Engineer: The target is the HTH marR-type domain-containing protein from Beutenbergiaceae, and the binder is an antibody Fv.
Target sequence: MTDSAAADVTAVDPRVPGLVQHDAAAVALVEEQVSVLFQRAKLLWRRAAESVHPDLQPVGYRMLNYLVRRGPTNAGVLADFLDTDRSVVSRQAKVLGGLELITVEPDPADGRGRLLRATEPACVLVERTRASMTQTLFGGSVRSTPTR
Starting heavy and light chains, each numbered sequentially: VH: EVQLQESGPSLVKPSQTLSLTCSVTGDTKKVYIWSWIRKFPGNKLEYMGYILRNGETGYHPSLKSRISITRDTSKNQYYLQLNSVTTEDTATYYCASNLVPVWGAGTTVTVSS VL: DIVLTQSPATLSVTPGDSVSLSCRASQSVGDRLHWYQQKSHESPRLLIKYASTLESGIPSRFSGSGSGTDFTLSINSVETEDFGMYFCQQHTGLLTTFGGGTKLEIK

The predicted pose of the binder on its target:
């Protein structure tokens, strides 16, 4: 054991408890990388919604994606997942229903409840759109040209 | 709600490319999957392939090397190309929409020299 | 790749008979199995969707049952207009498939 380096340690910066100065620089780099990822993800969600349907907003896509992944779900669970009001979910459900991307059905476990279910076209489109998003997010490759 | 109508040649020579057009009318906002299906003279149906609203295609494995499905959304049309046809490609061709399809009227194509 | 096997290939009956047509899938398709009728020179006509749901405008003598791999289309008291081809269709994936068909013909 070389004691001379340990005996001469003069200071740890106390301005950020549990974090030394060089650790603060590492944290800042991680925060910047996370911010870039969110910006990329936000753009991809918008493009994903548009590739499903031009009238579909990102919140509608997020609802649809949840229904495809988790199956039939009531509006309350969706509102909790999206961290939004039930009124937002209700309006988006009407949009999705009008596009025939979801159906509404009775909840067999709750005689007064309603479940939202993704339709077969919705399941297909969301699954394929997720595959395209995975390629764009993790690949450095050519972007798809939107089609109308 | 939607109507589909096939158009194209009724006779194609072997080794040529069969090209068909499907014209879609009505409320197309709810059409997400466009398909081609054919019926052979023995009444066997074959799902040939699809194109999705996002532009991706999928084809029956037996046709994968010679089929192409494309679309023009500004015209509400989608197209079938089948390369290198043989007499075994003689069939009635249907365009269809979505997974439980709404069917077109069908067009009969004979491949003969 | 899911194969749908329909049996029998041909079913000869007298009007008024009750009949059952079979469709067997090589692997489970859940309830994503549909039945069509096709008469000569016509496009296929949807009869039953999702195994058992009667399509609007189809006579109640048609019914469907089954789930998973074994499905049945039943016609109670066949009428002369019912003769023709019957197909099953599945769409658990993107590439849907059809059965080989059953021809319902007059005895």
């Amino acid at each position: 054991m070389t004691d001379s380096a340990a005996a001469d340690v003069t200071a740890v910066d106390p301005r950020v408890p549990g974090l030394v100065q060089h650790d603060a620089a590492a944290v800042a780099l991680v925060e910047e990388q996370v911010s870039v990822l969110f910006q990329r993800a936000k753009l991809l969600w918008r493009r994903a919604a548009e590739s499903v349907h031009p009238d579909l907003q990102p919140v509608g896509y997020r609802m649809l994606n949840y229904l495809v992944r988790r199956g039939p779900t009531n509006a309350g669970v969706l509102a909790d997942f999206l961290d939004t009001d039930r009124s937002v979910v209700s309006r988006q459900a009407k949009v999705l229903g009008g596009l025939e991307l979801i159906t509404v059905e009775p909840d067999p476990a709750d005689g007064r409840g309603r479940l939202l279910r993704a339709t077969e076209p919705a399941c297909v489109l969301v699954e394929r759109t997720r595959a395209s998003m995975t390629q764009t997010l993790f690949g450095g490759s050519v972007r798809s040209t939107p089609t109308r | 709600e939607v109507q589909l109508q096939e158009s194209g040649p009724s006779l194609v020579k072997p080794s040529q490319t069969l090209s068909l057009t499907c014209s879609v009318t009505g409320d197309t906002k709810k059409v997400y999957i466009w398909s081609w299906i054919r019926k052979f003279p023995g009444n066997k149906l074959e799902y040939m392939g699809y194109i999705l609203r996002n532009g991706e295609t999928g084809y029956h494995p037996s046709l994968k090397s010679r089929i192409s499905i494309t679309r023009d959304t500004s015209k509400n049309q989608y197209y079938l190309q089948l390369n290198s046809v043989t007499t075994e490609d003689t069939a009635t061709y249907y365009c269809a929409s979505n997974l439980v399809p709404v069917w077109g009227a069908g067009t009969t194509v004979t491949v003969s020299s | 790749d899911i194969v749908l096997t329909q049996s029998p290939a041909t079913l000869s009956v007298t009007p008024g008979d009750s009949v059952s047509l079979s469709c067997r899938a090589s692997q489970s398709v859940g309830d994503r199995l549909h039945w069509y009728q096709q008469k000569s020179h016509e496009s296929p006509r949807l009869l039953i969707k999702y195994a058992s749901t009667l399509e609007s405008g189809i006579p109640s003598r048609f019914s469907g049952s089954g789930s998973g791999t074994d499905f049945t289309l039943s016609i109670n008291s066949v009428e002369t207009e019912d003769f023709g081809m019957y197909f099953c269709q599945q769409h658990t994936g993107l590439l849907t498939t059809f059965g080989g068909g059953t021809k319902l013909e007059i005895k």
All structures and binding outcomes discussed here come from a structure prediction model; none is a measurement. Step 1 makes two heavy-chain changes, K29S in CDR-H1 and L52D in CDR-H2. How does it fare?

Analyst: Predicted binding is essentially unchanged, so the parent sequence stays. Heavy-chain K29 makes a backbone H-bond to target H53, while S29 only grazes it. Heavy-chain L52 packs against target V124, L125 and R128; D52 keeps only L125. In return, heavy-chain N54 H-bonds to the backbone of target S51, and light-chain D31 forms a salt bridge with target R117. These gains may offset the losses.

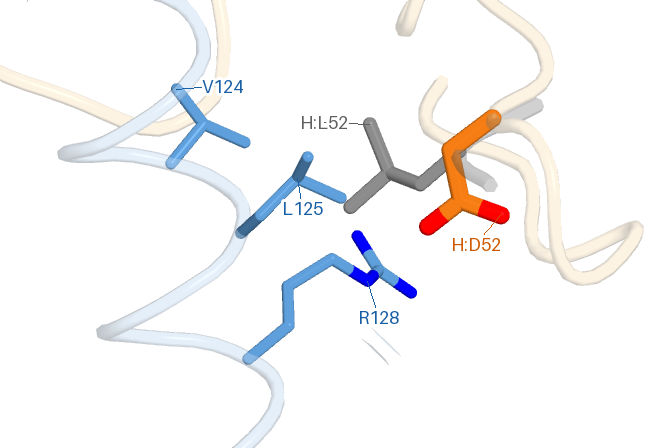
Heavy-chain L52D near target V124, L125 and R128, with the old side chain gray, the new one orange and the target's residues blue. Only one of the repeated predictions is pictured each time, with dashes for its possible hydrogen bonds; the text goes by what most predictions agree on, which may be fewer bonds.

Engineer: Step 2 stays in CDR-H2, with heavy-chain R53G/N54Q. What happens?

Analyst: This pair is predicted to weaken binding, and the parent sequence is kept. R53 packs on target H53, but G53 has no side chain to do so and makes no steady contact. Q54 does gain an H-bond to the backbone of target S51, where N54 had only marginal contacts. Heavy-chain I33 also picks up target P121, while L52 loses L125. The lost R53 contact probably matters, though the two changes aren't separated.

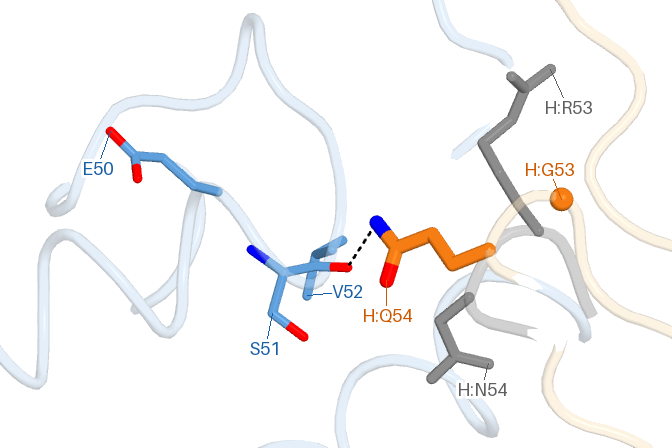
Heavy-chain R53G and N54Q near target E50, S51 and V52, with the old binder laid onto the new pose.

Engineer: Step 3 combines heavy-chain N54D in CDR-H2 with L99R in CDR-H3. Does the parent sequence change?

Analyst: No, the pair is predicted to bind much more weakly. In the parent sequence, L99 packs on target E120 and N54 lies at the edge of the contact, near S51 and R128. The model can't place the variant reliably, so its new contacts are unreadable. Opposite charges alone might have favored R99 beside E120, so the known contacts don't explain the result.

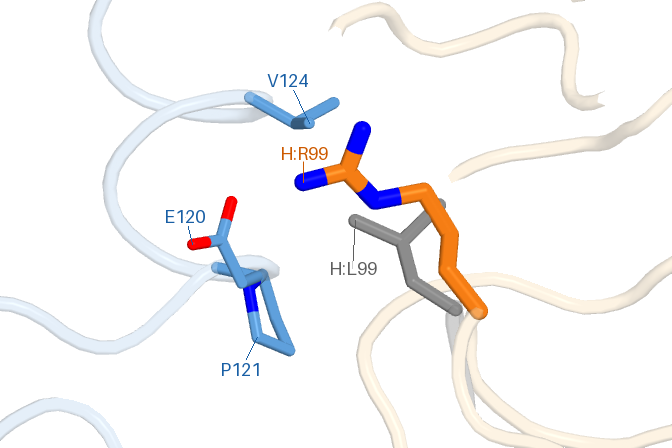
Heavy-chain L99R near target E120, P121 and V124, with the variant laid onto the earlier design's pose.

Engineer: Step 4 touches both chains: heavy-chain I33F in CDR-H1 and light-chain R32N in CDR-L1. What is the outcome?

Analyst: It is predicted to weaken binding greatly, and the parent sequence stands. Heavy-chain I33 packs on target V124; light-chain R32 packs on target E120 and forms a salt bridge with it. No dependable pose emerges for the variant. N32 is uncharged and cannot replace that salt bridge, a likely contributor, but the larger F33 could matter too.

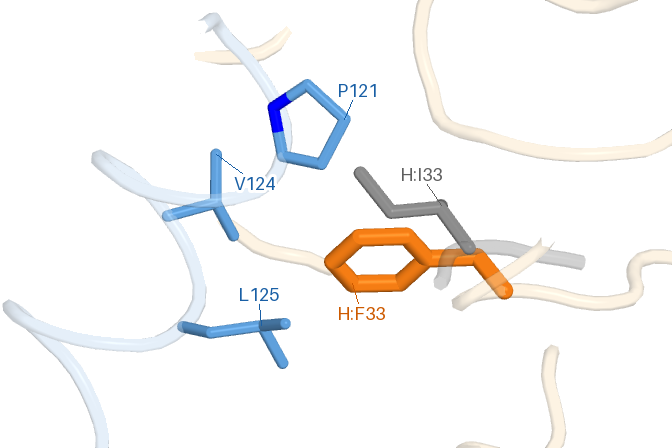
Heavy-chain I33F near target P121, V124 and L125.

Engineer: Step 5 is heavy-chain N54R/E56M, both in CDR-H2. How does that rank?

Analyst: Much more weakly than the parent sequence, by prediction, so nothing carries forward. E56 forms a salt bridge with target R128, which uncharged M56 cannot make. R54 also puts a positive charge in a region that already holds R128. Either could contribute, but the variant's placement is too uncertain to show which.

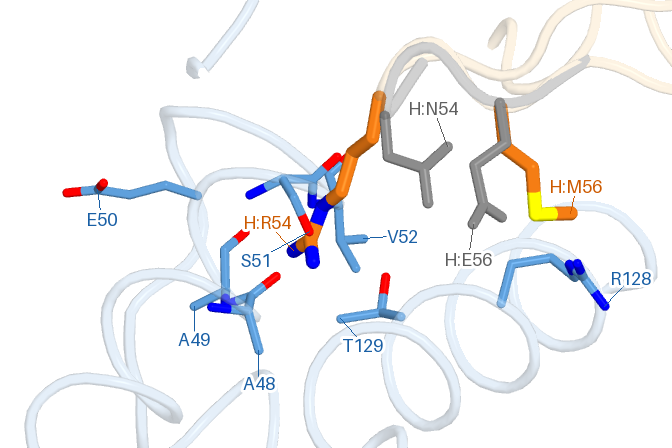
Heavy-chain N54R and E56M near target E50, S51 and R128, with the variant laid onto the earlier design's pose.

Engineer: Step 6 pairs heavy-chain K30L in CDR-H1 with light-chain Y50R in CDR-L2. Any better?

Analyst: No, it is predicted to bind much more weakly, and the parent sequence remains. Heavy-chain K30 packs on target E100 and forms a salt bridge with it; L30 has no charge to do the same. Light-chain Y50 has only a slight contact with target E120. Losing the K30 charge is the plainer suspect, but Y50R isn't cleared.

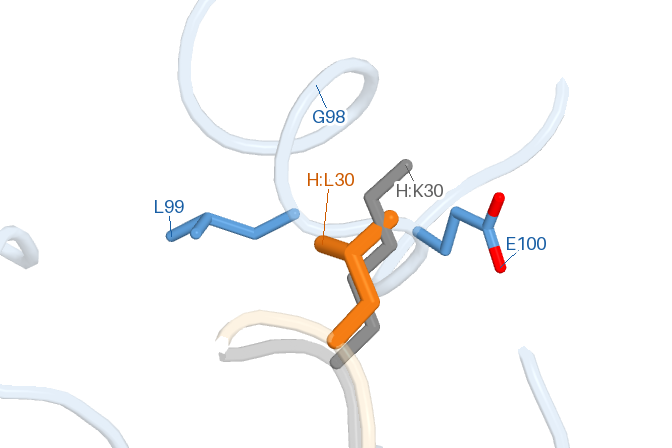
Heavy-chain K30L near target G98, L99 and E100.

Engineer: Step 7 tries heavy-chain I33L in CDR-H1 together with L99R in CDR-H3. And this one?

Analyst: Predicted binding again falls sharply, leaving the parent sequence in place. I33 packs on target V124 and L99 on target E120, but the variant's own contacts can't be read with confidence. L99R has now appeared in two large losses with different partners. That points toward it, without isolating it, since I33L could also contribute.

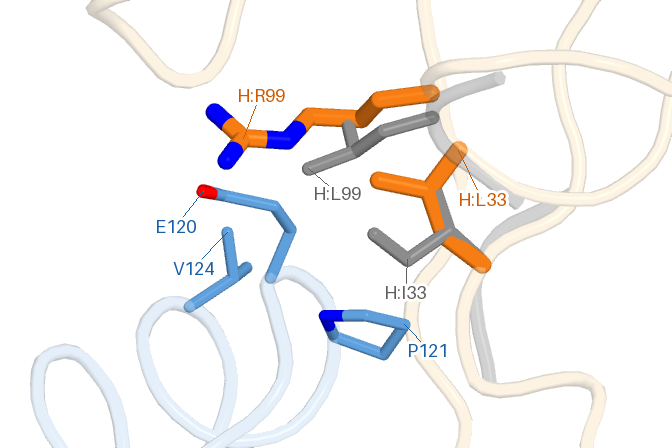
Heavy-chain L99R and I33L near target E120, P121 and V124, with the variant laid onto the earlier design's pose.

Engineer: Step 8 is heavy-chain G55V in CDR-H2 with light-chain R32L in CDR-L1. What do the predictions say?

Analyst: They put it far below the parent sequence, which is therefore kept. Heavy-chain G55 has no steady target contact, whereas light-chain R32 holds the salt bridge with target E120. L32 is uncharged and cannot keep it, which may account for part of the loss. The added bulk of V55 is another possibility.

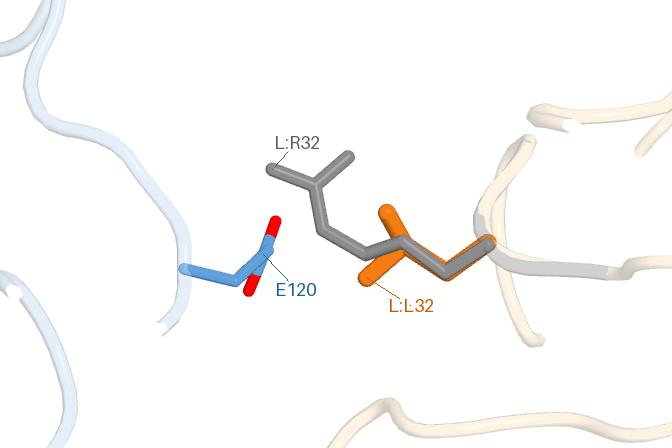
Light-chain R32L near target E120, with the variant laid onto the earlier design's pose.

Engineer: Step 9 changes heavy-chain L99V in CDR-H3 and light-chain R32G in CDR-L1. Does it hold up?

Analyst: It doesn't: the pair is predicted to weaken binding by a large margin, and the parent sequence stays. Both original residues pack on target E120, so two contacts with one residue are altered together. V99 is smaller than leucine, and G32 lacks a charged side chain. The pairing hides how much each costs.

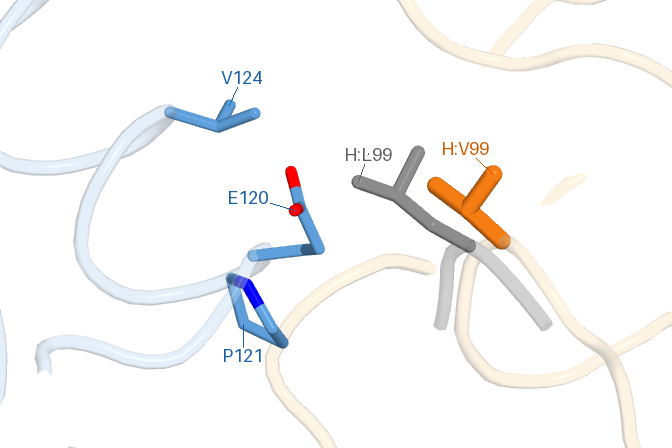
Heavy-chain L99V near target E120, P121 and V124, with the variant laid onto the earlier design's pose.

Engineer: Step 10 is heavy-chain Y32R in CDR-H1 with G55A in CDR-H2. Where does it land?

Analyst: Well below the parent sequence, with much weaker predicted binding. Y32 packs on target H53, L101, P121 and L125 and H-bonds to the backbone of target L99. R32 is not aromatic and carries a charge, so it probably suits that largely nonpolar group poorly. G55 touches nothing steadily, yet G55A can't be ruled out as a contributor.

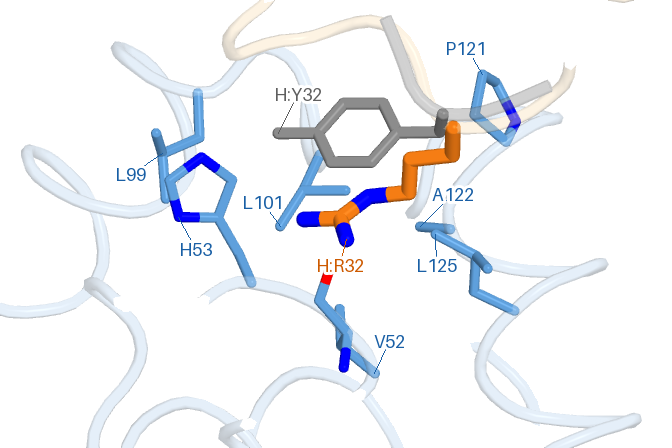
Heavy-chain Y32R near target H53, L101, P121 and L125, with the variant laid onto the earlier design's pose.

Engineer: Step 11 makes heavy-chain I33V in CDR-H1 and light-chain L94M in CDR-L3. What changes?

Analyst: Very little: predicted binding is about level, and the parent sequence is retained. Light-chain M94 still packs on target V124 and R128, as L94 does, consistent with both being nonpolar. Heavy-chain V33 loses the steady contact I33 has with V124, and heavy-chain L52 no longer packs on R128. The pair appears to tolerate those losses.

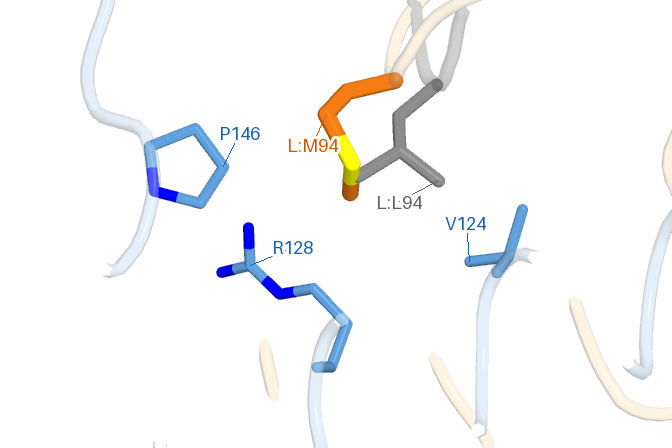
Light-chain L94M near target V124, R128 and P146.

Engineer: Step 12 is light-chain R32K in CDR-L1 with H91N in CDR-L3. How does it compare?

Analyst: It is predicted to bind about as tightly as the parent sequence, which stays. K32 keeps both the packing and the salt bridge with target E120, as its positive charge allows. N91 still packs on E120. Elsewhere, heavy-chain I33 gains P121 and light-chain D31 pairs with target R117, while heavy-chain L52 loses L125 and R128.

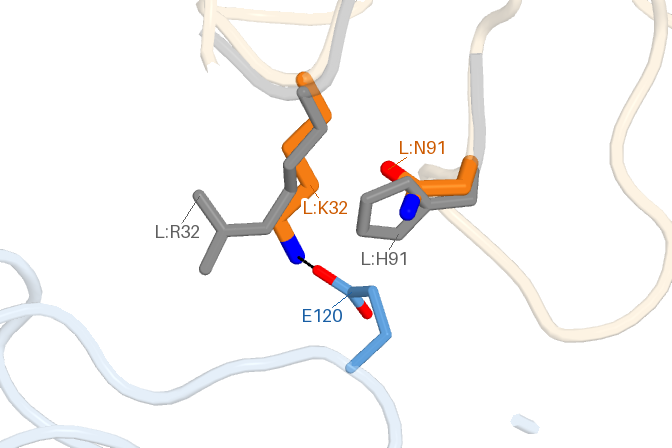
Light-chain R32K and H91N near target E120, with the old binder laid onto the new pose.

Engineer: Step 13 returns to the heavy chain, with K29R in CDR-H1 and N98M in CDR-H3. Result?

Analyst: The pair is predicted to bind much more weakly, so the parent sequence is unchanged. K29 offers a backbone H-bond to target H53, and N98 barely meets target P121. Neither contact explains so large a drop, and the variant's pose is too uncertain to help.

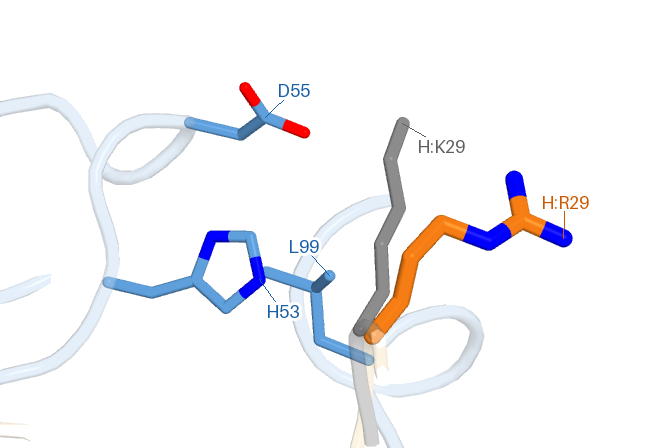
Heavy-chain K29R near target H53, D55 and L99, with the variant laid onto the earlier design's pose.

Engineer: Step 14 puts two aromatics in, heavy-chain L99W in CDR-H3 and light-chain R32Y in CDR-L1. Does that work?

Analyst: Not by these predictions, which show a large loss and leave the parent sequence in place. Both original residues contact target E120. Y32 has no positive charge to keep the salt bridge, and W99 is much bulkier than leucine. Both may hurt, but this step can't divide the blame.

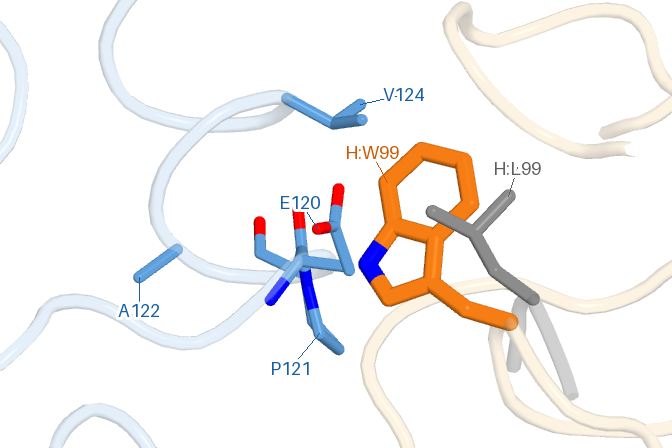
Heavy-chain L99W near target E120, P121 and V124, with the variant laid onto the earlier design's pose.

Engineer: Step 15 is heavy-chain K30Q in CDR-H1 with L99Y in CDR-H3. Your reading?

Analyst: It is predicted to weaken binding strongly, and the parent sequence survives. Q30 is polar but uncharged, so it cannot form K30's salt bridge with target E100. L99Y also replaces the leucine that packs on target E120. Light-chain R32 is untouched here, so its loss isn't needed for a large drop.

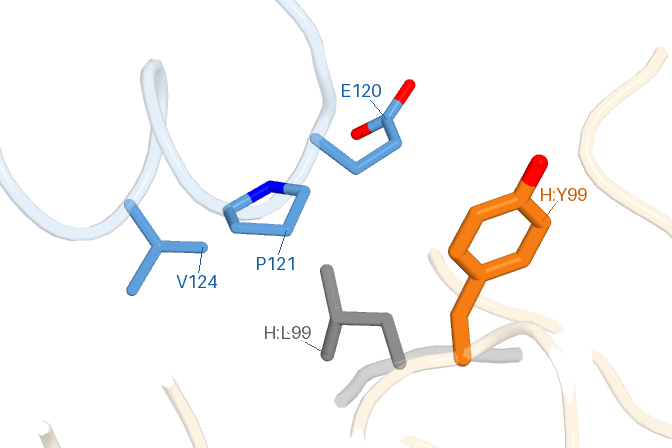
Heavy-chain L99Y near target E120, P121 and V124, with the variant laid onto the earlier design's pose.

Engineer: Step 16 brings back heavy-chain K29R in CDR-H1, now with light-chain H91N in CDR-L3. What happens?

Analyst: This pair is predicted to bind more tightly and becomes the new parent sequence. Heavy-chain R29 keeps the backbone H-bond to target H53 and adds a salt bridge with target D55. Light-chain N91 still packs on target E120 and now H-bonds to it. Light-chain D31 and Y50 also gain contacts with target R117, though heavy-chain L52 loses L125 and R128. The added polar contacts may help, but credit belongs to the pair. K29R is evidently not ruinous in itself, which casts more suspicion on N98M in step 13.

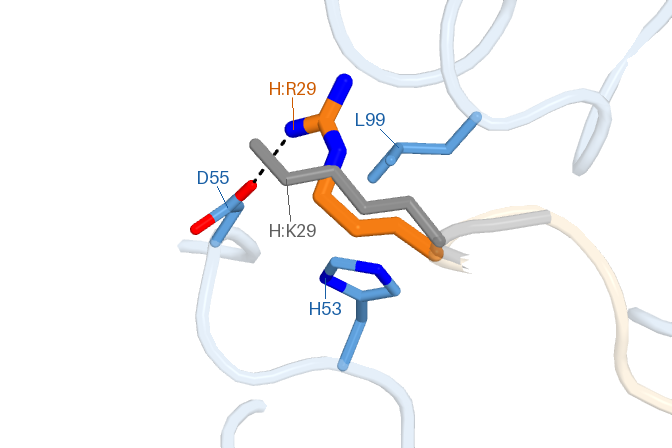
Heavy-chain K29R near target H53, D55 and L99.

Engineer: Step 17 builds on that with heavy-chain G58A in CDR-H2 and V100L in CDR-H3. Does it carry forward?

Analyst: It does; the pair is predicted to strengthen binding and becomes the parent sequence. L100 packs on target E120, which V100 barely reached, perhaps because leucine is larger. A58 makes only a slight contact with target R128. Heavy-chain Y50 gains an H-bond to R128, while R29's salt bridge with D55 and light-chain Y50's H-bond to E120 disappear. The two changes remain unseparated.

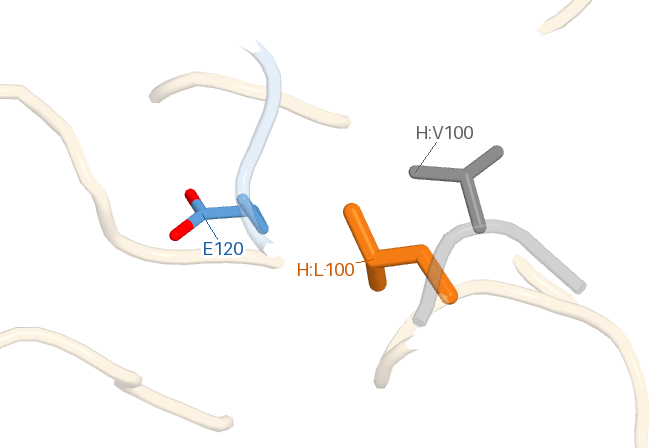
Heavy-chain V100L near target E120.

Engineer: Which sequence is the overall best?

Analyst: The step 17 design, carrying heavy-chain K29R/G58A/V100L and light-chain H91N. It is predicted to bind much more tightly than the start, with moderate confidence in its modelled interface.
Final heavy and light chains: VH: EVQLQESGPSLVKPSQTLSLTCSVTGDTRKVYIWSWIRKFPGNKLEYMGYILRNGETAYHPSLKSRISITRDTSKNQYYLQLNSVTTEDTATYYCASNLLPVWGAGTTVTVSS VL: DIVLTQSPATLSVTPGDSVSLSCRASQSVGDRLHWYQQKSHESPRLLIKYASTLESGIPSRFSGSGSGTDFTLSINSVETEDFGMYFCQQNTGLLTTFGGGTKLEIK

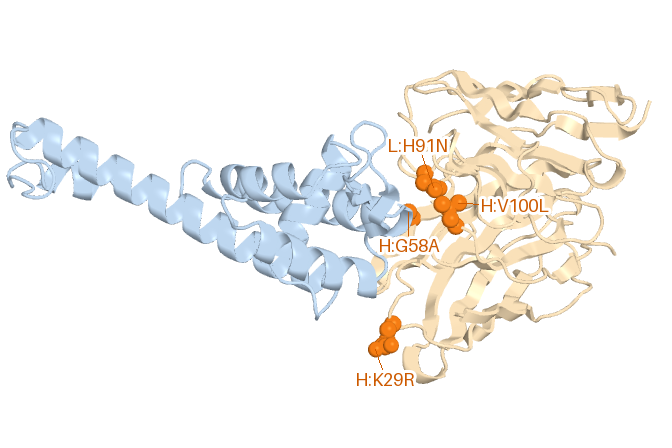
The whole final complex, target pale blue and binder pale orange, with side chains that differ from the start as orange spheres.

Engineer: So what does this target want from a binder?

Analyst: The predictions favor matching its charges. Target E120 is the hub: light-chain position 32 should stay positive, since lysine is tolerated while N, L, G and Y all appear in large losses. Heavy-chain K30 suits target E100, and both uncharged replacements accompany large losses. Heavy-chain E56 suits target R128, and light-chain D31 can pair with target R117.

Around those charges, keep heavy-chain Y32 as an aromatic against H53, L101, P121 and L125. Keep L99 too: R, V, W and Y all coincide with large losses, though never alone. Heavy-chain L100 and light-chain N91 add contacts with E120 in the best design. Heavy-chain position 33 seems to accept a small aliphatic side chain, and light-chain position 94 accepts leucine or methionine.

Avoid removing heavy-chain R53, and be wary of changing N54, G55 or N98, whose variants all sit in weaker predicted steps. Because every step joins two changes, these are leanings, not proven rules; testing the changes singly would sharpen them.